Substitutions in an antibody Fv against a RusA family endodeoxyribonuclease

The target is a RusA family crossover junction endodeoxyribonuclease from Stenotrophomonas: MRAQLGLALLDEPLRVRMTFTLPKPTSAPKRRVTLPSKLPDLSKLVRSTEDAITDAGLWRDDARVVECTASKRYPGEGAHALDAPGCVIEIERLLP

The starting Fv, numbered sequentially along each chain: VH: QVQLKQSGAELMKPGASVKISCKATGYSIIVYPMEWVKQRPGHGLEWIGEIDPRDGKTNYNEKFKGKATLTADTSSNTAYMQLSSLTSEDSAVYYCARRSLFIVIHSLLRLLVFWGQGTSVTVSS VL: DIQLTQSPASLSASVGETVTITCRASGNIYNNLAWYQQKQGKSPQLLVYNARLRMDGVPSRFSGSGSGTQYSLKINSLQPEDFGNYYCQHSNGGPFTFGGGTKLELK

The two are predicted to dock like this:
Amino acid sequence: MRAQLGLALLDEPLRVRMTFTLPKPTSAPKRRVTLPSKLPDLSKLVRSTEDAITDAGLWRDDARVVECTASKRYPGEGAHALDAPGCVIEIERLLP
Amino acid sequence: QVQLKQSGAELMKPGASVKISCKATGYSIIVYPMEWVKQRPGHGLEWIGEIDPRDGKTNYNEKFKGKATLTADTSSNTAYMQLSSLTSEDSAVYYCARRSLFIVIHSLLRLLVFWGQGTSVTVSS
Amino acid sequence: DIQLTQSPASLSASVGETVTITCRASGNIYNNLAWYQQKQGKSPQLLVYNARLRMDGVPSRFSGSGSGTQYSLKINSLQPEDFGNYYCQHSNGGPFTFGGGTKLELK
């Protein structure tokens, strides 16, 4: 997996953007873009994702993340939105 | 804001060599490989190769081995491509491009998000 | 290595029409397919990645679909700024592979 990923080990300062796709409630309009303003909390999603990346060994330590932005989407709605629940993570390597 | 600025158009004679520059601003080239792409009308886009400026390692498309030579100068934040033994088949627009890293589920994607403006090379007869 | 075959090579359409362009891979690429737009005289711009994910600023009238070896880019309700060239692209740790392109022209 790590060799396939081509990251070796990210040890630089990092800027990260996370886009979470959450299940759309059945009560929400199916034909219109709507924003996920319900549980789970965005900050909880970010923390668990950073832990998972660290446990997978993709970066040395989540302390390397010096800038993190995050957003929630419903499936297929907006930039970087998946068609099912999940996360897209963009990583920019910075210099110290 | 990442920008890649390439050197200007070149009119060349067959058999000559040309060197195209790609200067980066908004990031240091040492942290990403630089990709190079050829575009001819009717032939679409062809990946030429890449250079890792950290150690100078290159990876070439087999079609371009012996034709293209990739180098980088980290002090000027500039990558270069030299094309040798020019023929009419080398007449094209040449782009430099840089990856962005995306993780989707368990897959790392390397996507060409940042492109130079292109350098036209015309080889006259 | 994987080869990509785009179709059609060119397409004429009017503003407001819906068009679909296709990209066939020589083997399973597991949704690792991107779509680029190139307007006349400009460099390519990434529109869609991982078969269906849109980049920032890409209007929702652009939608990618497909799986396995068959992929499509659909453009609903064409706008004047949508005319130009479209390329599919695959990369899986190896070389970057592009399709032959589709020229979308105003009818």

Every effect described comes from scoring a predicted interface, so structures and outcomes alike are computed, not measured.

Heavy-chain V104W comes out far behind the starting design, the first template, in the prediction. Val104 in CDR-H3 rests against target Val88, whereas with tryptophan the complex cannot be modelled reliably. The indole may be too bulky for this spot.

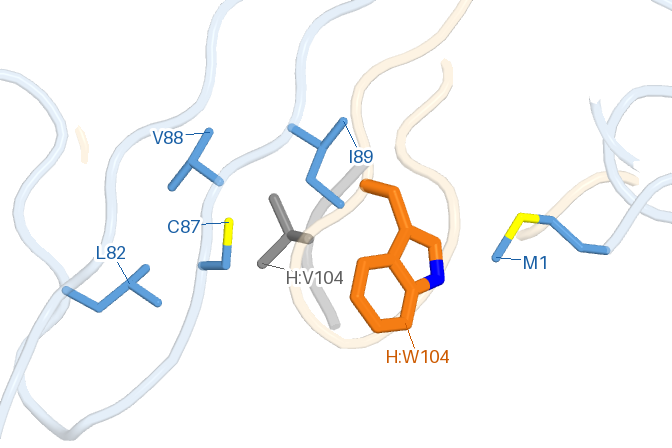
Heavy-chain V104W near target Leu82, Val88 and Ile89, with the old side chain gray, the new one orange and the target blue. Here and below, any dashes link polar atoms that lie close in one sampled model; the text counts only contacts that most of the models share.

With heavy-chain P33N, predicted binding is much weaker. Pro33 in CDR-H1 has no stable target contact to lose, yet the variant's placement is uncertain. Proline's rigid ring may hold the loop in shape.

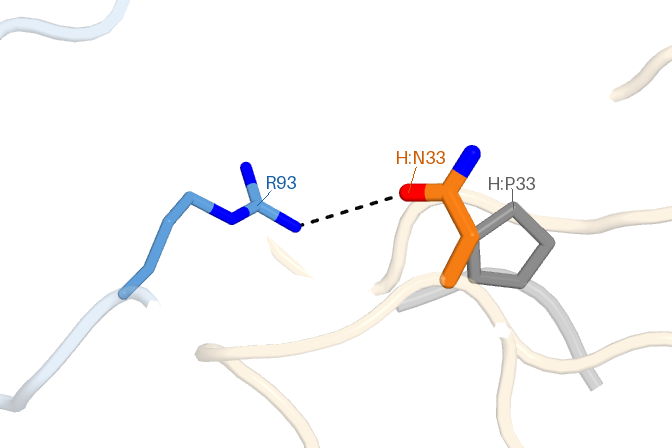
Heavy-chain P33N with target Arg93.

Heavy-chain Y32F is expected to hurt. In CDR-H1, Tyr32 lies against target Glu92 and Arg93, hydrogen bonding to Glu92 and the Arg93 backbone. Phenylalanine keeps only the packing against Glu92, which suggests that the hydroxyl matters.

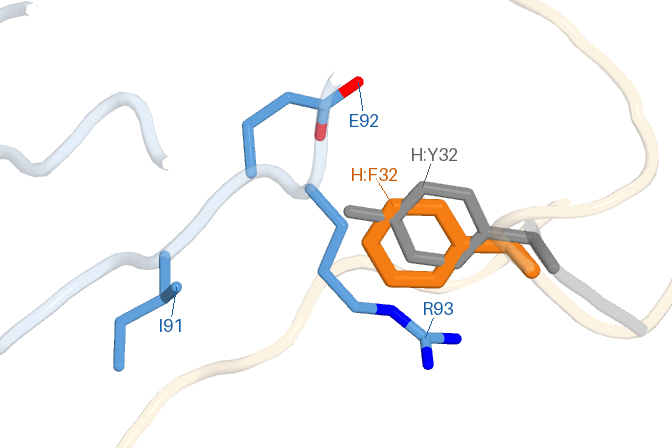
Heavy-chain Y32F with target Ile91, Glu92 and Arg93.

Light-chain Y49F is predicted to be very harmful. This framework tyrosine hydrogen bonds to target His80 and touches both His80 and Val88. Without the hydroxyl, no dependable binding mode emerges, so the ring alone seems insufficient.

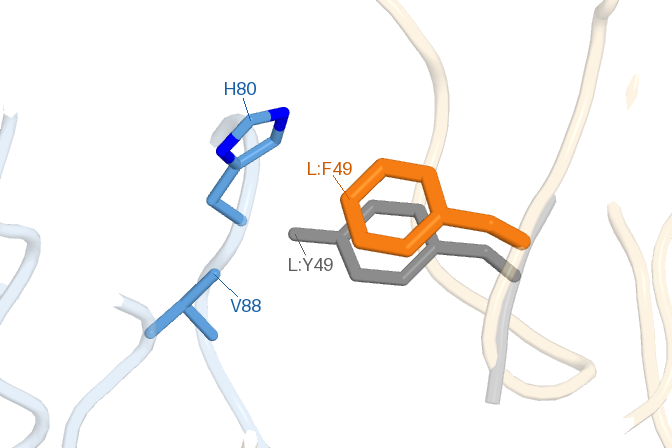
Light-chain Y49F with target His80 and Val88.

Light-chain G94T comes out ahead in the prediction and becomes the template. Neither residue at this CDR-L3 position touches the target consistently, and heavy-chain Val31 and Leu108 lose contact with target Leu95 and Leu5, respectively. The contacts do not explain the gain.

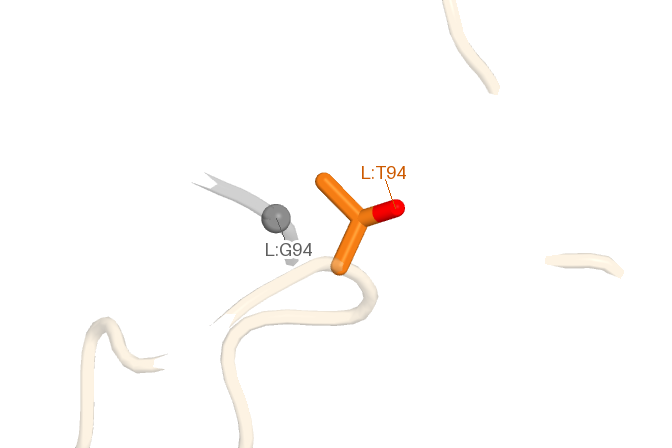
Light-chain G94T, with no target residue close enough to draw.

Heavy-chain L101S is far inferior by the score. Leu101 in CDR-H3 pairs its backbone with target strand residue Ile91 and leans on Arg93. The serine variant has no reliable placement. Serine could make the same backbone bond, so leucine's nonpolar bulk probably supports the pairing.

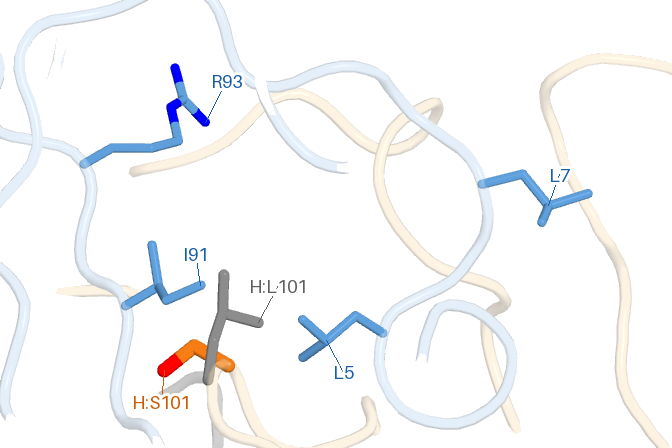
Heavy-chain L101S with target Leu5, Leu7, Ile91 and Arg93.

Light-chain L53I is predicted to be harmless but no better, and the template stays. Leu53 in CDR-L2 meets target Leu82, and isoleucine keeps that contact while adding His80. Either branched hydrocarbon appears to suit this loop surface.

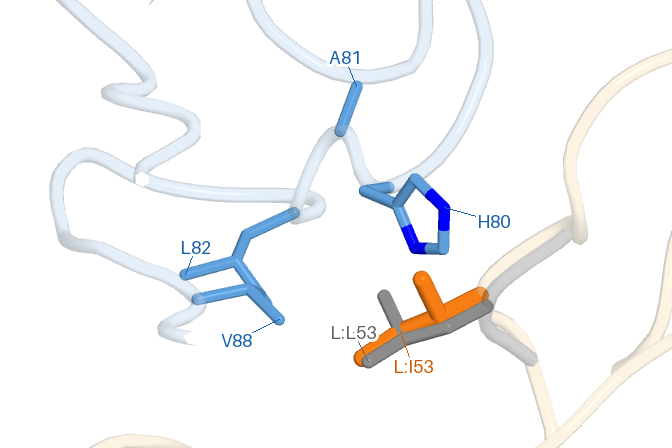
Light-chain L53I with target His80, Ala81, Leu82 and Val88.

Predicted binding is much weaker with light-chain Y49M. Methionine gives up tyrosine's hydrogen bond and packing with target His80 and only grazes Val88. The Fv shifts, and despite new contacts near the target's N-terminus, heavy-chain Arg98 loses its salt bridge to target Glu92. Tyr49 may help position the whole Fv.

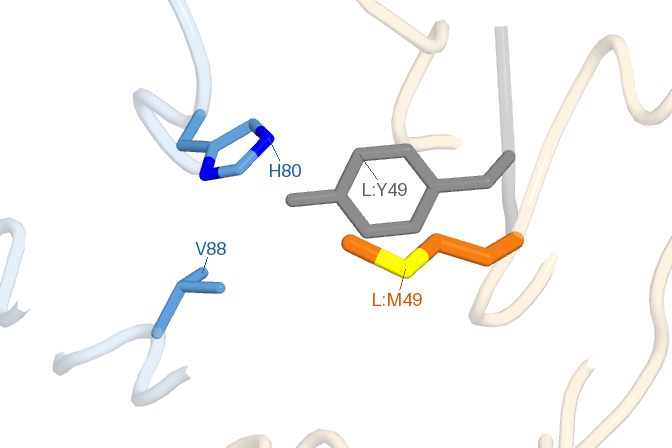
Light-chain Y49M with target His80 and Val88.

Heavy-chain V31L is expected to help and is carried into the template. Val31 in CDR-H1 offers only a backbone hydrogen bond to target Arg93. Leucine keeps it and also nestles against Glu12, Arg93, Leu94 and Leu95. Its longer reach probably buries more nonpolar surface at the target's C-terminus.

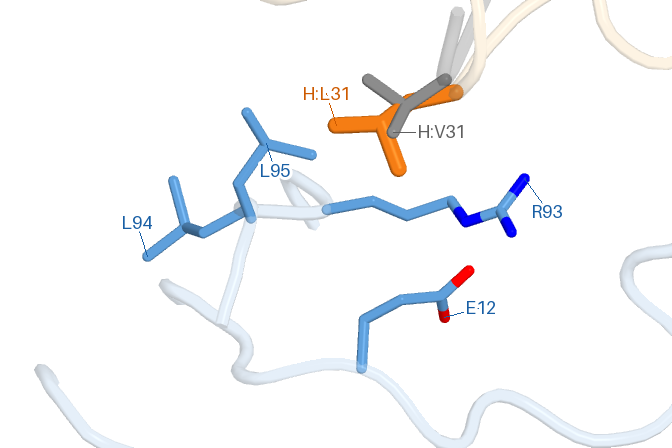
Heavy-chain V31L with target Glu12, Arg93, Leu94 and Leu95.

Heavy-chain S100K/H106M is superior by the score, giving a new template. Neither original CDR-H3 residue has a lasting target contact. Lys100 forms a salt bridge with target Glu90, although it sits near the like-charged Arg17. Met106 reaches a nonpolar patch of target Ala52, Ile53 and Leu58. Heavy-chain Pro33 and Glu50 also gain contacts with target Gly6 and Leu5, respectively. Both substitutions make chemical sense, but their contributions cannot be separated.

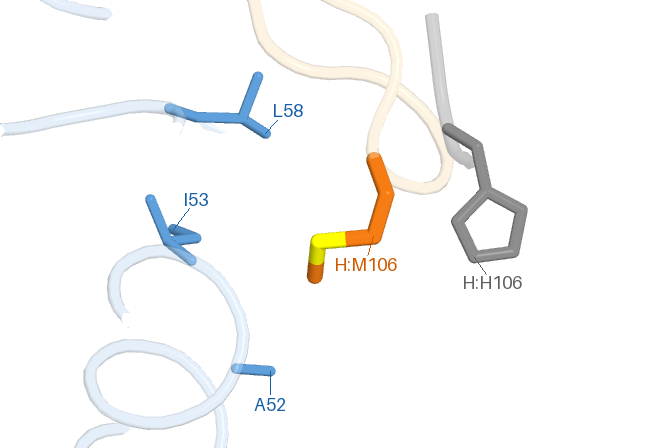
Heavy-chain H106M with target Ala52, Ile53 and Leu58.

Light-chain Y49Q falls behind the template in the prediction. Glutamine can form hydrogen bonds, yet it replaces neither tyrosine's bond nor its packing with target His80. Light-chain Leu53 also loses target Ala81 and Leu82. Polarity without tyrosine's shape and reach seems inadequate.

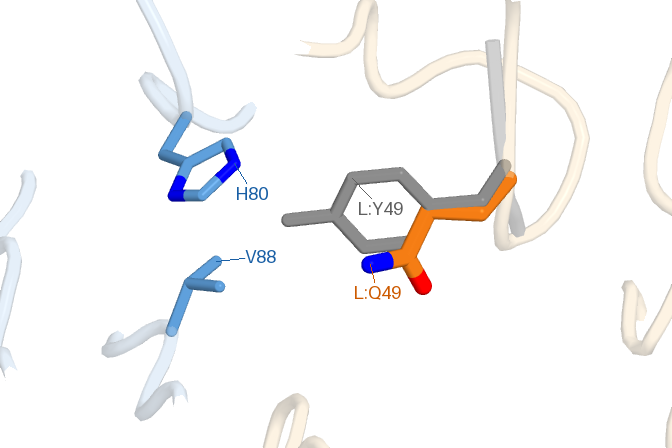
Light-chain Y49Q with target His80 and Val88.

Heavy-chain E50L combined with light-chain Y49H gives weaker predicted binding. Glu50 in CDR-H2 touches target Leu5 and hydrogen bonds to its backbone, while Tyr49 holds target His80. Neither replacement keeps a steady contact. Leucine's side chain cannot hydrogen bond and histidine may be too short, but either or both could cause the drop.

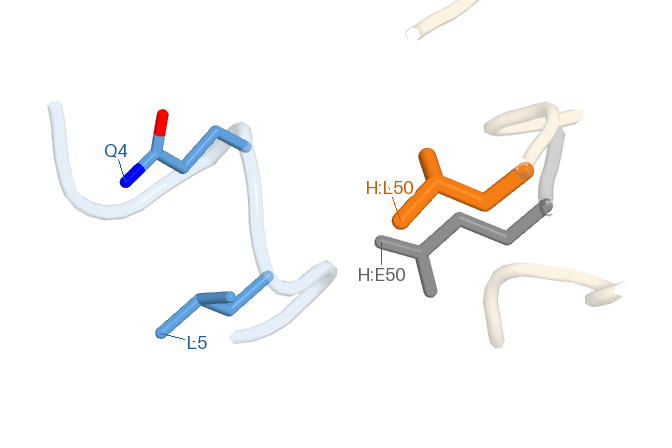
Heavy-chain E50L with target Gln4 and Leu5.

Heavy-chain F102I is expected to hurt badly. Both side chains at this CDR-H3 position lie against target Glu90, but with isoleucine the Fv moves, and CDR-H1 loses packing against target Glu92, Leu94 and Leu95. A flat ring may fit this strand surface better than a beta-branched side chain.

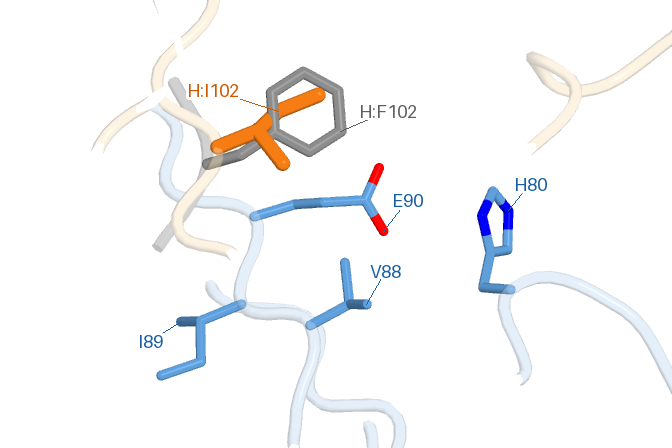
Heavy-chain F102I with target His80, Val88, Ile89 and Glu90.

Heavy-chain R99S leaves predicted binding about level and is not adopted. Arg99 in CDR-H3 hydrogen bonds to the target Leu5 backbone, which serine does not. Heavy-chain Glu50 and Asn59 also lose bonds to the target's N-terminal backbone. These bonds may be worth little, or a new contact between heavy-chain Leu101 and target Leu7 may help offset them.

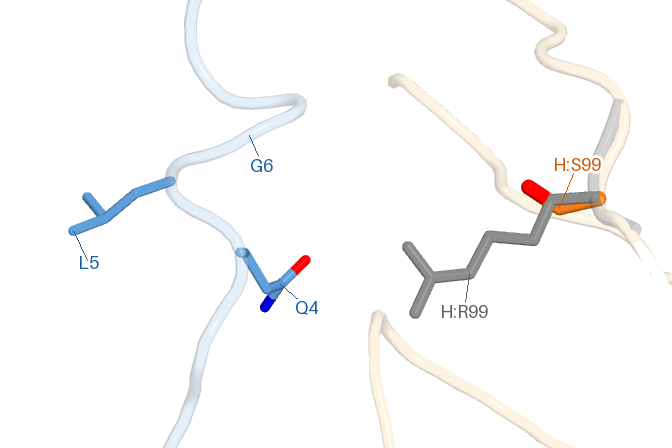
Heavy-chain R99S with target Gln4, Leu5 and Gly6.

Light-chain G93D comes out roughly even in the prediction, so the template is unchanged. Gly93 in CDR-L3 brushes target Gln4, and aspartate brushes Arg2 as well without forming a salt bridge. The position is probably too peripheral for the charge to count.

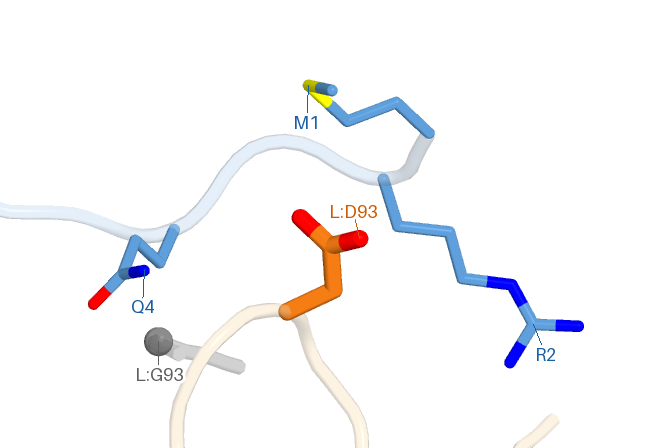
Light-chain G93D with target Met1, Arg2 and Gln4.

The best design carries heavy-chain V31L/S100K/H106M and light-chain G94T. It has a confidently modelled interface and comes out far ahead of the start in the prediction: VH: QVQLKQSGAELMKPGASVKISCKATGYSIILYPMEWVKQRPGHGLEWIGEIDPRDGKTNYNEKFKGKATLTADTSSNTAYMQLSSLTSEDSAVYYCARRKLFIVIMSLLRLLVFWGQGTSVTVSS VL: DIQLTQSPASLSASVGETVTITCRASGNIYNNLAWYQQKQGKSPQLLVYNARLRMDGVPSRFSGSGSGTQYSLKINSLQPEDFGNYYCQHSNGTPFTFGGGTKLELK

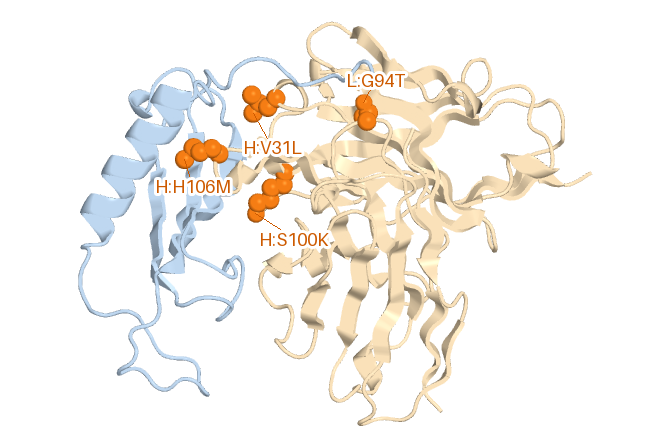
The final complex, with the target pale blue, the binder pale orange and side chains that differ from the start as orange spheres.

The predictions favor a binder that follows the target's Val88 to Arg93 strand, with heavy-chain Leu101 and Ile103 pairing their backbones with target Ile91 and Ile89. In the heavy chain, they prefer leucine at 101, an aromatic ring at 102, compact valine at 104 and proline at 33. The target's acidic Glu90 and Glu92 are met by heavy-chain Lys100, Arg98 and the Tyr32 hydroxyl. Nonpolar side chains suit the flanks, with heavy-chain Leu31 at target Leu94 and Leu95 and heavy-chain Met106 at the Ala52, Ile53 and Leu58 patch, though Met106 and Lys100 are supported only as a pair.

In the light chain, the predictions favor Tyr49 against target His80 over every replacement tried. They also favor Thr94, which in the final model hydrogen bonds to target Ala3 and Gln4. Light-chain 53 and 93 and heavy-chain 99 tolerate the substitutions tried. The changes they disfavor are removing either tyrosine's hydroxyl, replacing heavy-chain Pro33 with asparagine, and markedly altering side-chain size or shape where CDR-H3 lies along the strand.